The target is a helix-turn-helix domain containing protein from Termititenax.

Target sequence: MSDSQELQELCAILAKCCPKLSGEFLRAILTPNELRELCQRWRIIKMLAAGKAQREIAQTLKTSLCKITRGSRELQKKNSPLLQALQIRKQLRSQ

Starting antibody Fv, numbered sequentially along each chain: VH: QVQLRESGPGLVKPSQTLSLTCTVSGDSVTSSNTNWNWIRQRPGRGLEWIGYIYSSGVTNYNPSLRSRIAISLETAKNQLSLRLSSVSAADTAIYYCARAGLPNPKSRFLLALIFWGQGTLVTVSS VL: DIQMTQSPSSLSASVGDRVTITCRASHNVYILLNWYQQKPGKAPKLLIYAADNLHSGVPSRFSGSGSRTDFTLTISSLQPEDFAAYYCQQDLLDYETFGQGTRLEIK

Predicted complex (target, then binder):
Amino acid sequence: MSDSQELQELCAILAKCCPKLSGEFLRAILTPNELRELCQRWRIIKMLAAGKAQREIAQTLKTSLCKITRGSRELQKKNSPLLQALQIRKQLRSQ
Amino acid sequence: QVQLRESGPGLVKPSQTLSLTCTVSGDSVTSSNTNWNWIRQRPGRGLEWIGYIYSSGVTNYNPSLRSRIAISLETAKNQLSLRLSSVSAADTAIYYCARAGLPNPKSRFLLALIFWGQGTLVTVSS
Amino acid sequence: DIQMTQSPSSLSASVGDRVTITCRASHNVYILLNWYQQKPGKAPKLLIYAADNLHSGVPSRFSGSGSRTDFTLTISSLQPEDFAAYYCQQDLLDYETFGQGTRLEIK
């Protein structure tokens, strides 16, 4: 079974989970270090969208410019899923 | 279908508080996945966003006006309101209310100001 | 905060002309830029959302392009009813910013 097929199954399961169960699932399947990196990548995306300079982000989050540059590149992609997620976040914060 | 209409006094004296109401029909002010906006336009000038409110009561305001703005929902009357304190002649403008919506329902993240009221002129003068 | 600068502030053009209006953001807004038309005495009306998507009911002579900081609204063949003010608007952050507007006059 390919990684693509495994990811598709995981996404289908998560789509049926409430936010609480989704969090519990991620904490169960990821190591503490993997979870920290996931959360850091999300923090990078939010700071990039807020217009923060890349060096400021690296200093604030104690992370590499390489990870920040990757985040910036992913945000710029056509139909960026990260840009879509940021707009969904705006709507969720209203609730 | 969704309709918005602004109402309030046309004349307000300097230093007083400007109070406007926007009455919504064809939708509920408690609707999710939207925000309710106030925008103004001074004579001969461009559009200036004042702020918006979500159905939850969470607000975001124009930083340059933030200290003077209060936006609220009146859910029993299906209305939103604007209060702008300590007005001066610089606050003379046409005031619009507007509802954000999804221009493409399948693209659940792209909001734009689709629904606008016709506007109401408020003059600040002695 | 994000500032939006439109160019030109006003222009005159003839029916049938191709008209181009630009909008520049002080920060990267990706594709989250909308265009509105306001005819005299009327409320604004959405034309283009997310840089290049035509809103339902808007004539196909209108088009948008751009991303990041530089955006363009184009009217391919100007009609008499296109006399209006045009505004860009960023919708990336918690607050919205309009450009100062472009007034289009028909010769």

Structures and binding effects alike are computed, not measured, and may be mistaken.

## Candidate 1

What does light D52W do in CDR-L2?

Result: Predicted affinity decreases sharply. Light Asp52 has no stable target contact, and with tryptophan the complex cannot be modelled reliably. The contacts do not explain why.

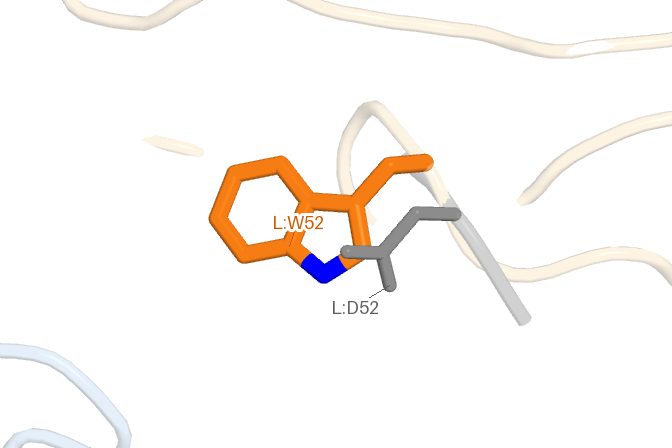
Light D52W, with no target residue near enough to draw; close-ups show old side chains in gray, new ones in orange and target residues in blue. Here and below, any dashes link polar atoms that lie close in one sampled model; the description keeps to bonds found in a majority of the models.

## Candidate 2

How does heavy F109I + light Y30W + light L93N compare with the start?

Result: Predicted binding is much weaker. In the template, heavy Phe109 (CDR-H3) packs against target Gln84 and Gln87, light Tyr30 (CDR-L1) against target Leu75, Gln76 and Leu83, and the backbone of light Leu93 (CDR-L3) hydrogen-bonds to target Lys90. The candidate has no dependable binding mode, and no single substitution can be blamed.

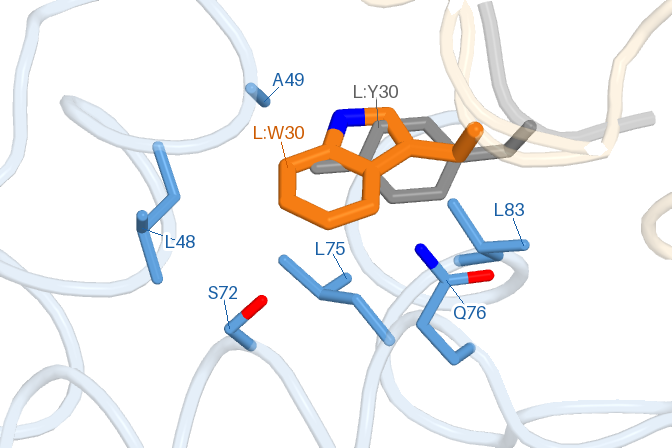
Light Y30W near target Leu75, Gln76 and Leu83.

## Candidate 3

What follows from heavy N33S + F109Y?

Result: The pair is predicted to be neutral, and the template stays. Heavy Tyr109 keeps phenylalanine's packing, adds target Leu83 and hydrogen-bonds to the backbone of target Lys78. In CDR-H1, heavy Ser33 loses asparagine's faint contact with target Gln91. Extra contacts need not improve a design.

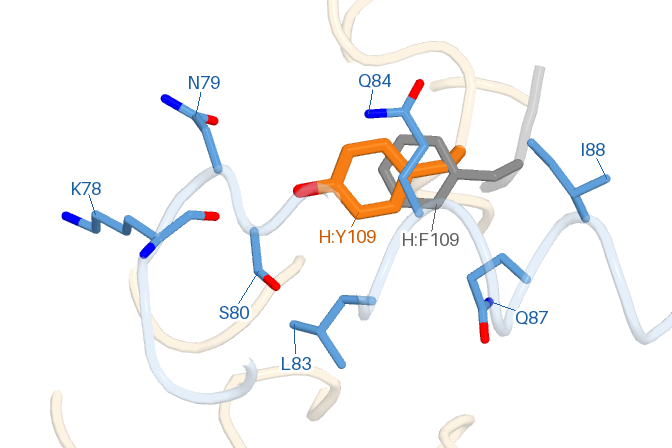
Heavy F109Y with target Lys78, Leu83, Gln84 and Gln87.

## Candidate 4

What if two tyrosines are replaced, in heavy Y54G + light Y30D?

Result: This is expected to hurt badly, and no credible complex emerges. Glycine removes the CDR-H2 ring that rests on target Ser94, while aspartate brings charge to a leucine-rich patch. Either could be responsible.

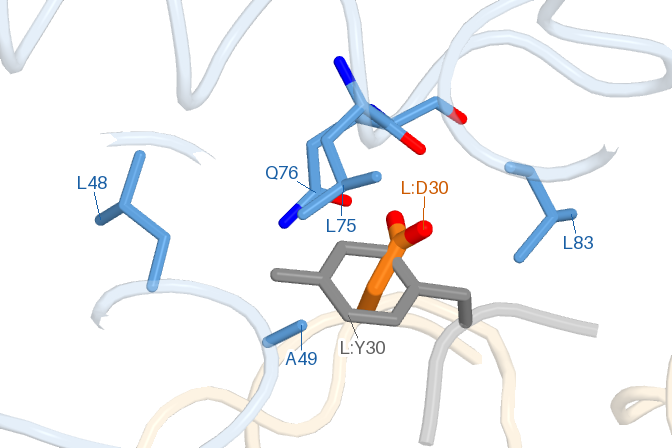
Light Y30D near target Leu75, Gln76 and Leu83.

## Candidate 5

What about light Y30N alone?

Result: It is predicted to be strongly deleterious, leaving the antibody's placement uncertain. This isolates light Tyr30: a small polar amide probably cannot cover target Leu75 and Leu83 as the ring does.

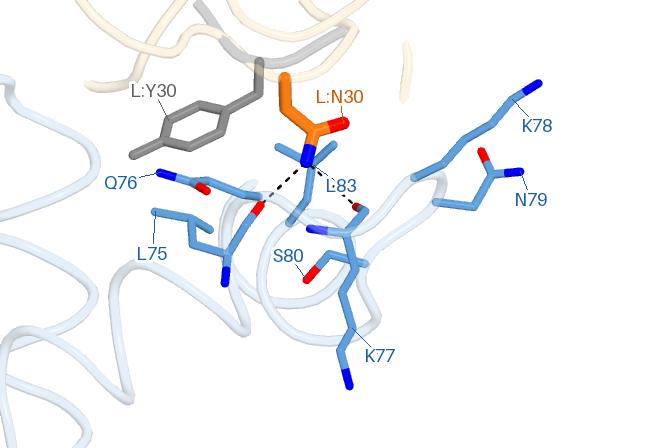
Light Y30N near target Leu75, Gln76 and Leu83.

## Candidate 6

How does heavy F109Y + light Y30V fare?

Result: Predicted affinity decreases steeply, with no trustworthy docking. Heavy F109Y is tolerated in candidate 3, so suspicion falls on light Val30. Hydrophobicity without tyrosine's reach seems insufficient at the target's leucine patch.

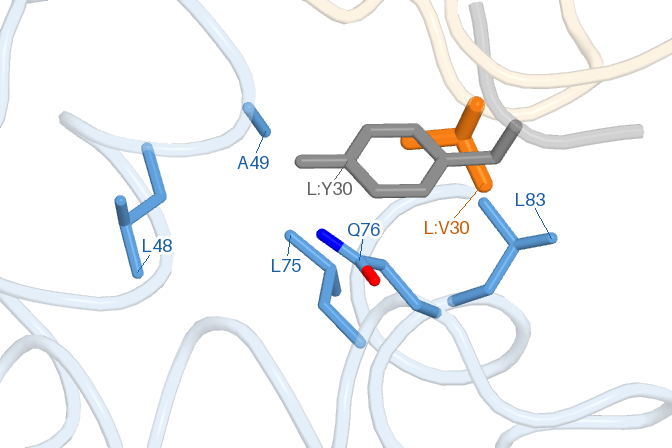
Light Y30V near target Leu75, Gln76 and Leu83.

## Candidate 7

What is the effect of heavy Y52W + heavy Y54H + light L92S?

Result: Predicted binding is far weaker, and the complex is unresolved. In the template, heavy Tyr52 grazes target Lys90, heavy Tyr54 lies against target Ser94, and light Leu92 brushes target Ala49, Leu83, Gln87 and Lys90. Reshaping CDR-H2 or shrinking the CDR-L3 leucine could each spoil the fit.

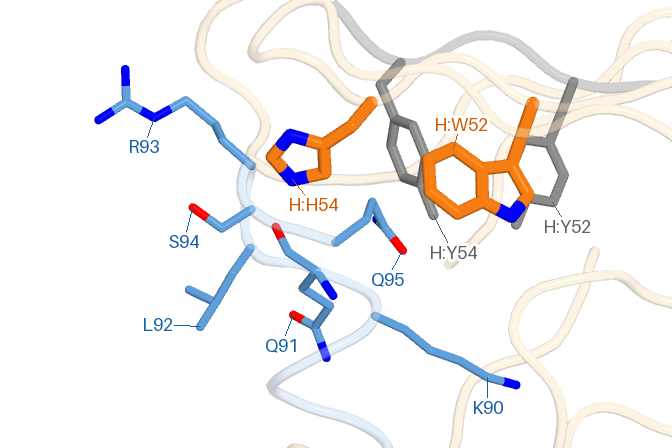
Heavy Y54H + Y52W near target Lys90, Gln91 and Ser94.

## Candidate 8

What happens with heavy F109Y + heavy L110F + light D52W?

Result: Predicted affinity increases, and this becomes the template. Heavy Tyr109 packs against target Gln84 and Ile88, with its backbone hydrogen-bonded to Gln84. Two previously idle positions engage: heavy Phe110 meets target Asn79 and Gln84, and light Trp52 meets target Lys78. Heavy Arg108 also settles against target Asn79.

Broad rings plausibly suit these amides and lysine's long carbon chain, though the credit cannot be divided. Light D52W behaves very differently alone, so context matters.

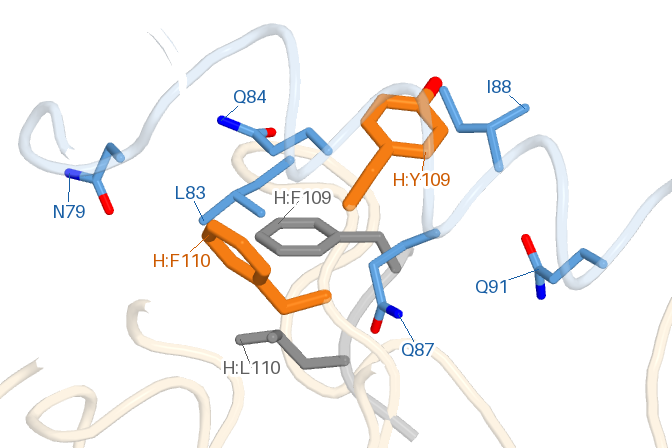
Heavy F109Y + L110F with target Asn79, Gln84 and Ile88.

## Candidate 9

What does light I31T do in CDR-L1?

Result: Predicted binding is much stronger, and the template takes on this substitution. Isoleucine only skims target Asn79 and Leu83, and threonine skims target Gln76, Lys77 and Leu83. A smaller, more polar side chain may suit this polar edge, but such faint contacts do not explain the size of the gain.

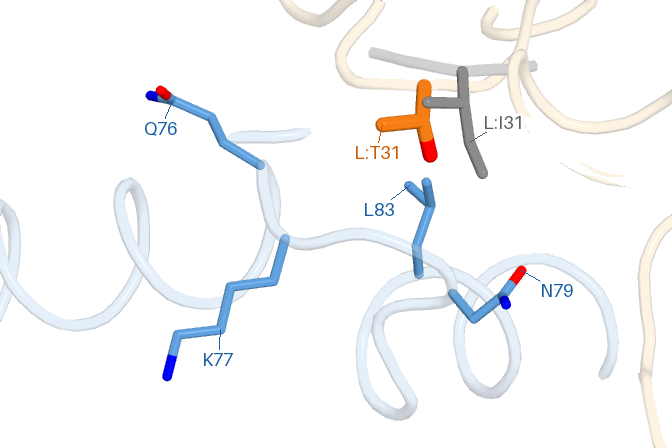
Light I31T near target Gln76, Lys77, Asn79 and Leu83.

## Candidate 10

How does heavy Y109F + heavy F110L + light T31N compare?

Result: It is predicted to be highly deleterious. The antibody shifts: heavy Phe109 lacks tyrosine's backbone bond to target Gln84 and packing on Gln91, heavy Leu110 disengages, and light Asn31 only grazes target Leu83. Light Trp52 also leaves target Lys78. New hydrogen bonds elsewhere apparently cannot compensate.

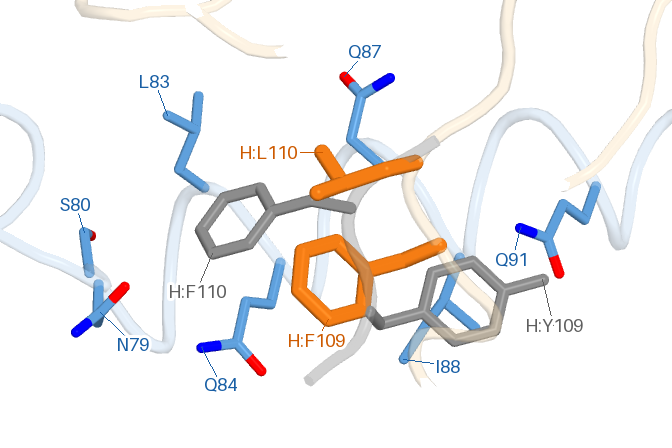
Heavy Y109F + F110L with target Asn79, Gln84, Gln87 and Ile88.

## Candidate 11

What comes of heavy N33D + light W52D?

Result: Predicted affinity is about unchanged, so the template stands. Light Asp52 forms a salt bridge with target Lys78 in place of tryptophan's packing, while heavy position 33 stays marginal at target Gln91. This lysine seems to accept either charge pairing or a ring.

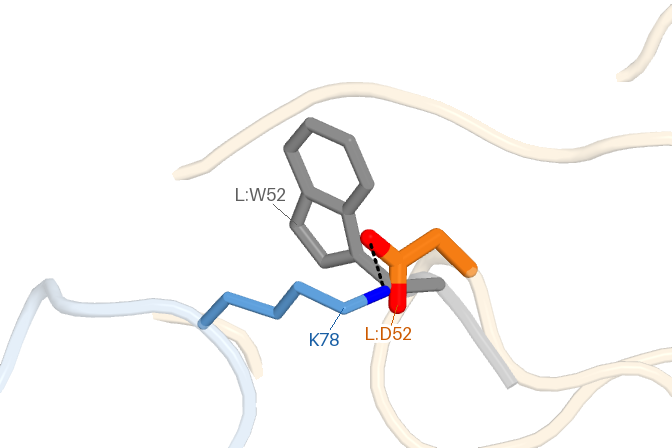
Light W52D with target Lys78.

## Candidate 12

What if two asparagines change, in light N28T + N53S?

Result: The pair is expected to hurt greatly. Light Ser53 (CDR-L2) loses asparagine's hydrogen bond to target Asn79, perhaps for lack of reach, and light Thr28 (CDR-L1) loses a slight contact with target Gln76. Heavy Arg108 and Tyr109 lose contacts too. The missing Asn79 bond is a likely cause, but is not isolated.

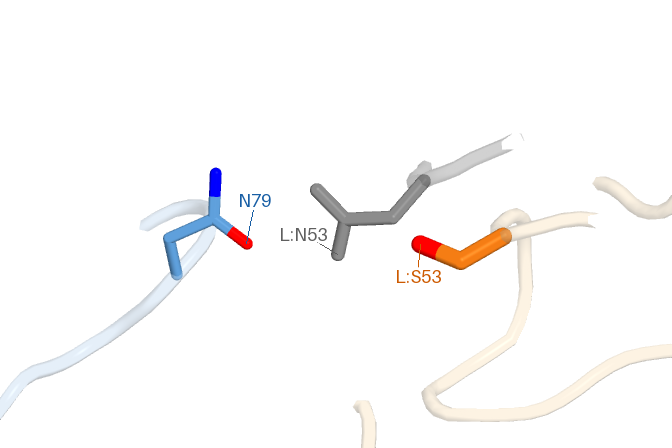
Light N53S near target Asn79.

## Candidate 13

How does CDR-L3 respond to light L93P?

Result: Predicted affinity decreases. The backbone bond to target Lys90 survives and heavy Leu111 gains one to target Gln87, but light framework Ser67 loses its bond to the target Gln76 backbone. Proline's rigidity may alter how the light chain sits.

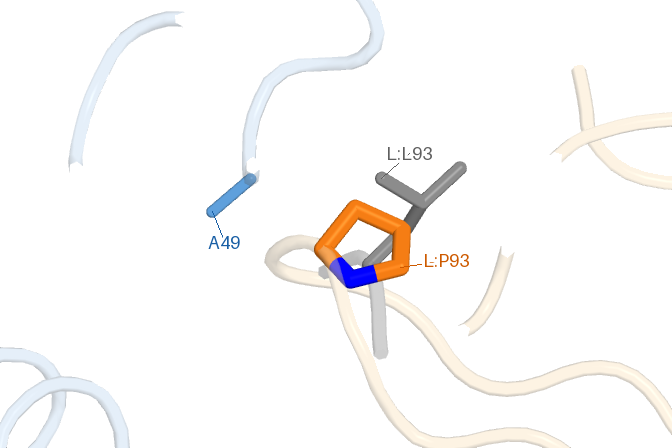
Light L93P near target Ala49.

## Candidate 14

What about heavy S32K + light L32I?

Result: Predicted binding is far weaker. Light Ile32 packs against target Leu83 and Gln87 just as leucine does, and heavy position 32 trades a faint touch on target Gln91 for others on Ser94 and Gln95. Despite gains elsewhere, hydrogen bonds from heavy Ser56 to target Ser94 and light Asn53 to target Asn79 disappear. Isoleucine's branching or lysine's length and charge may disturb the fit.

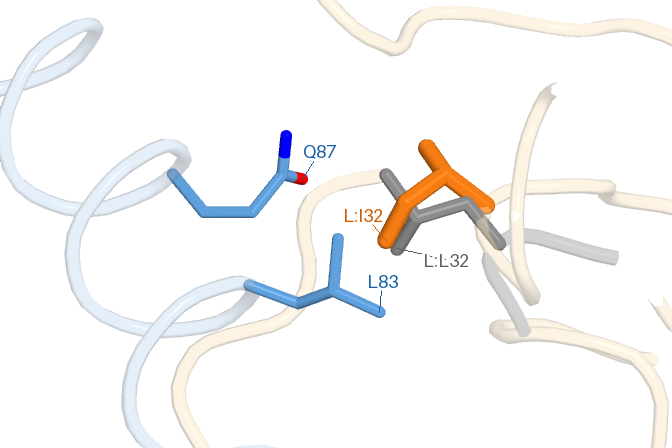
Light L32I with target Leu83 and Gln87.

## Candidate 15

What does heavy Y109F do alone?

Result: Predicted affinity decreases sharply. Phenylalanine keeps the packing against target Ile88 but loses target Gln84, Gln87 and Gln91, and several contacts elsewhere go too. The hydroxyl probably helps seat the ring among the glutamines; the lost Gln84 hydrogen bond comes from the binder's backbone, so that effect is indirect. Candidate 3 suggests the benefit depends on context.

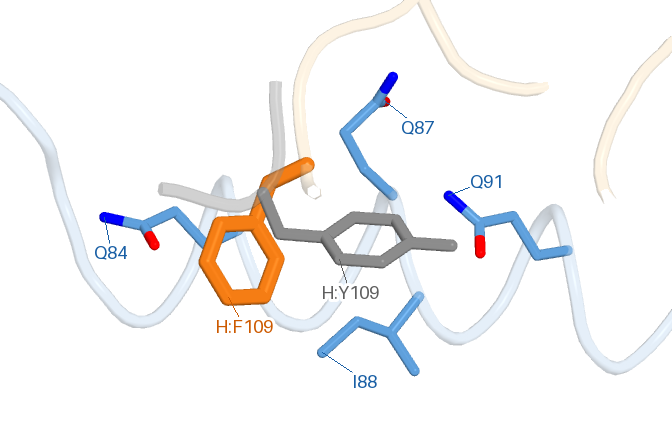
Heavy Y109F with target Gln84, Gln87, Ile88 and Gln91.

## Candidate 16

How does heavy N33D + light L93F fare?

Result: The pair is predicted to be beneficial and enters the template. Light Phe93 keeps the backbone bond to target Lys90, now joined by the backbones of light Asp91 and Leu92. Heavy Asp33 remains peripheral at target Gln91. Phenylalanine may position CDR-L3 better, although neither substitution is tested alone.

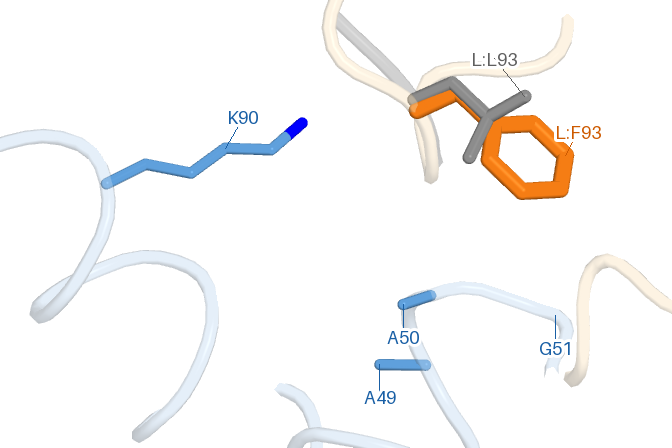
Light L93F near target Ala49, Ala50, Gly51 and Lys90.

## Candidate 17

What if two acidic residues change, in heavy D33T + light D91N?

Result: The change is predicted to be neutral and is not kept. Light Asn91 retains the backbone bond to target Lys90, so its charge seems dispensable here. Heavy Thr33 still only grazes target Gln91, which gains hydrogen bonds from heavy Ser32 and Tyr109.

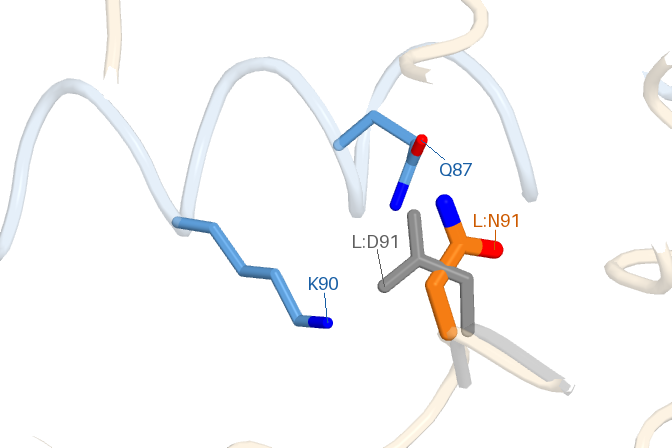
Light D91N with target Gln87 and Lys90.

## Candidate 18

What follows from heavy R108S + light Y30I + light D94K?

Result: Predicted binding is much weaker. Heavy Ser108 gives up arginine's packing on target Asn79. Light Ile30 keeps the target leucines and adds Ala49, but loses Gln76. Light Lys94 hydrogen-bonds to target Ser94, yet puts positive charge where aspartate lay near target Lys90. Any of the three could contribute.

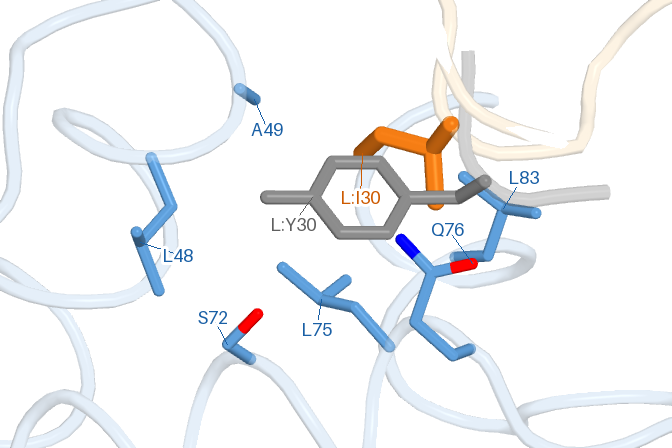
Light Y30I with target Ala49, Leu75, Gln76 and Leu83.

## The overall best

Candidate 16 is best, with predicted binding far stronger than the start. It carries heavy N33D + F109Y + L110F and light I31T + D52W + L93F.

Final sequences: VH: QVQLRESGPGLVKPSQTLSLTCTVSGDSVTSSDTNWNWIRQRPGRGLEWIGYIYSSGVTNYNPSLRSRIAISLETAKNQLSLRLSSVSAADTAIYYCARAGLPNPKSRYFLALIFWGQGTLVTVSS VL: DIQMTQSPSSLSASVGDRVTITCRASHNVYTLLNWYQQKPGKAPKLLIYAAWNLHSGVPSRFSGSGSRTDFTLTISSLQPEDFAAYYCQQDLFDYETFGQGTRLEIK

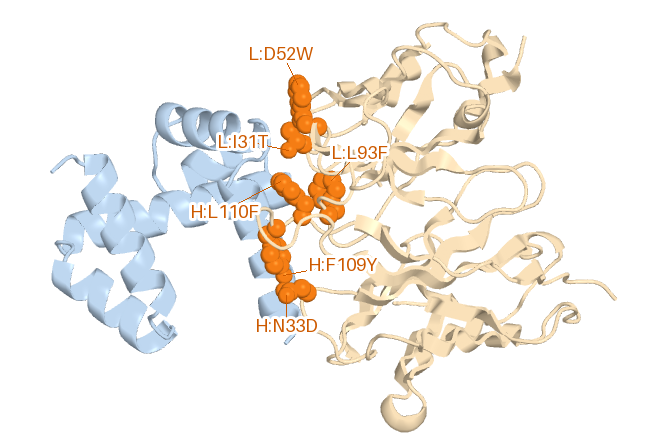
The final complex, with the target pale blue, the binder pale orange and side chains that differ from the start as orange spheres.

## What this target wants

The predictions favor aromatic side chains along the target's helices: light Tyr30 over target Leu75, Gln76 and Leu83, heavy Tyr109 by target Gln84, Gln87 and Ile88, heavy Phe110 by target Asn79 and Gln84, and heavy Tyr54 by target Gln91 and Ser94. The evidence is clearest for light Tyr30 and heavy Tyr109.

Around these, they favor small, polar threonine at light 31, leucine at light 32, light Asn53 bonding to target Asn79, and a CDR-L3 backbone that holds target Lys90, with phenylalanine at light 93. Heavy 33 and light 91 appear tolerant, and light 52 takes tryptophan or aspartate once the other gains are in place.

They disfavor proline at light 93, removing the hydroxyl from heavy Tyr109 in the improved design, and replacing light Tyr30, where every candidate with a substitute has much weaker predicted binding.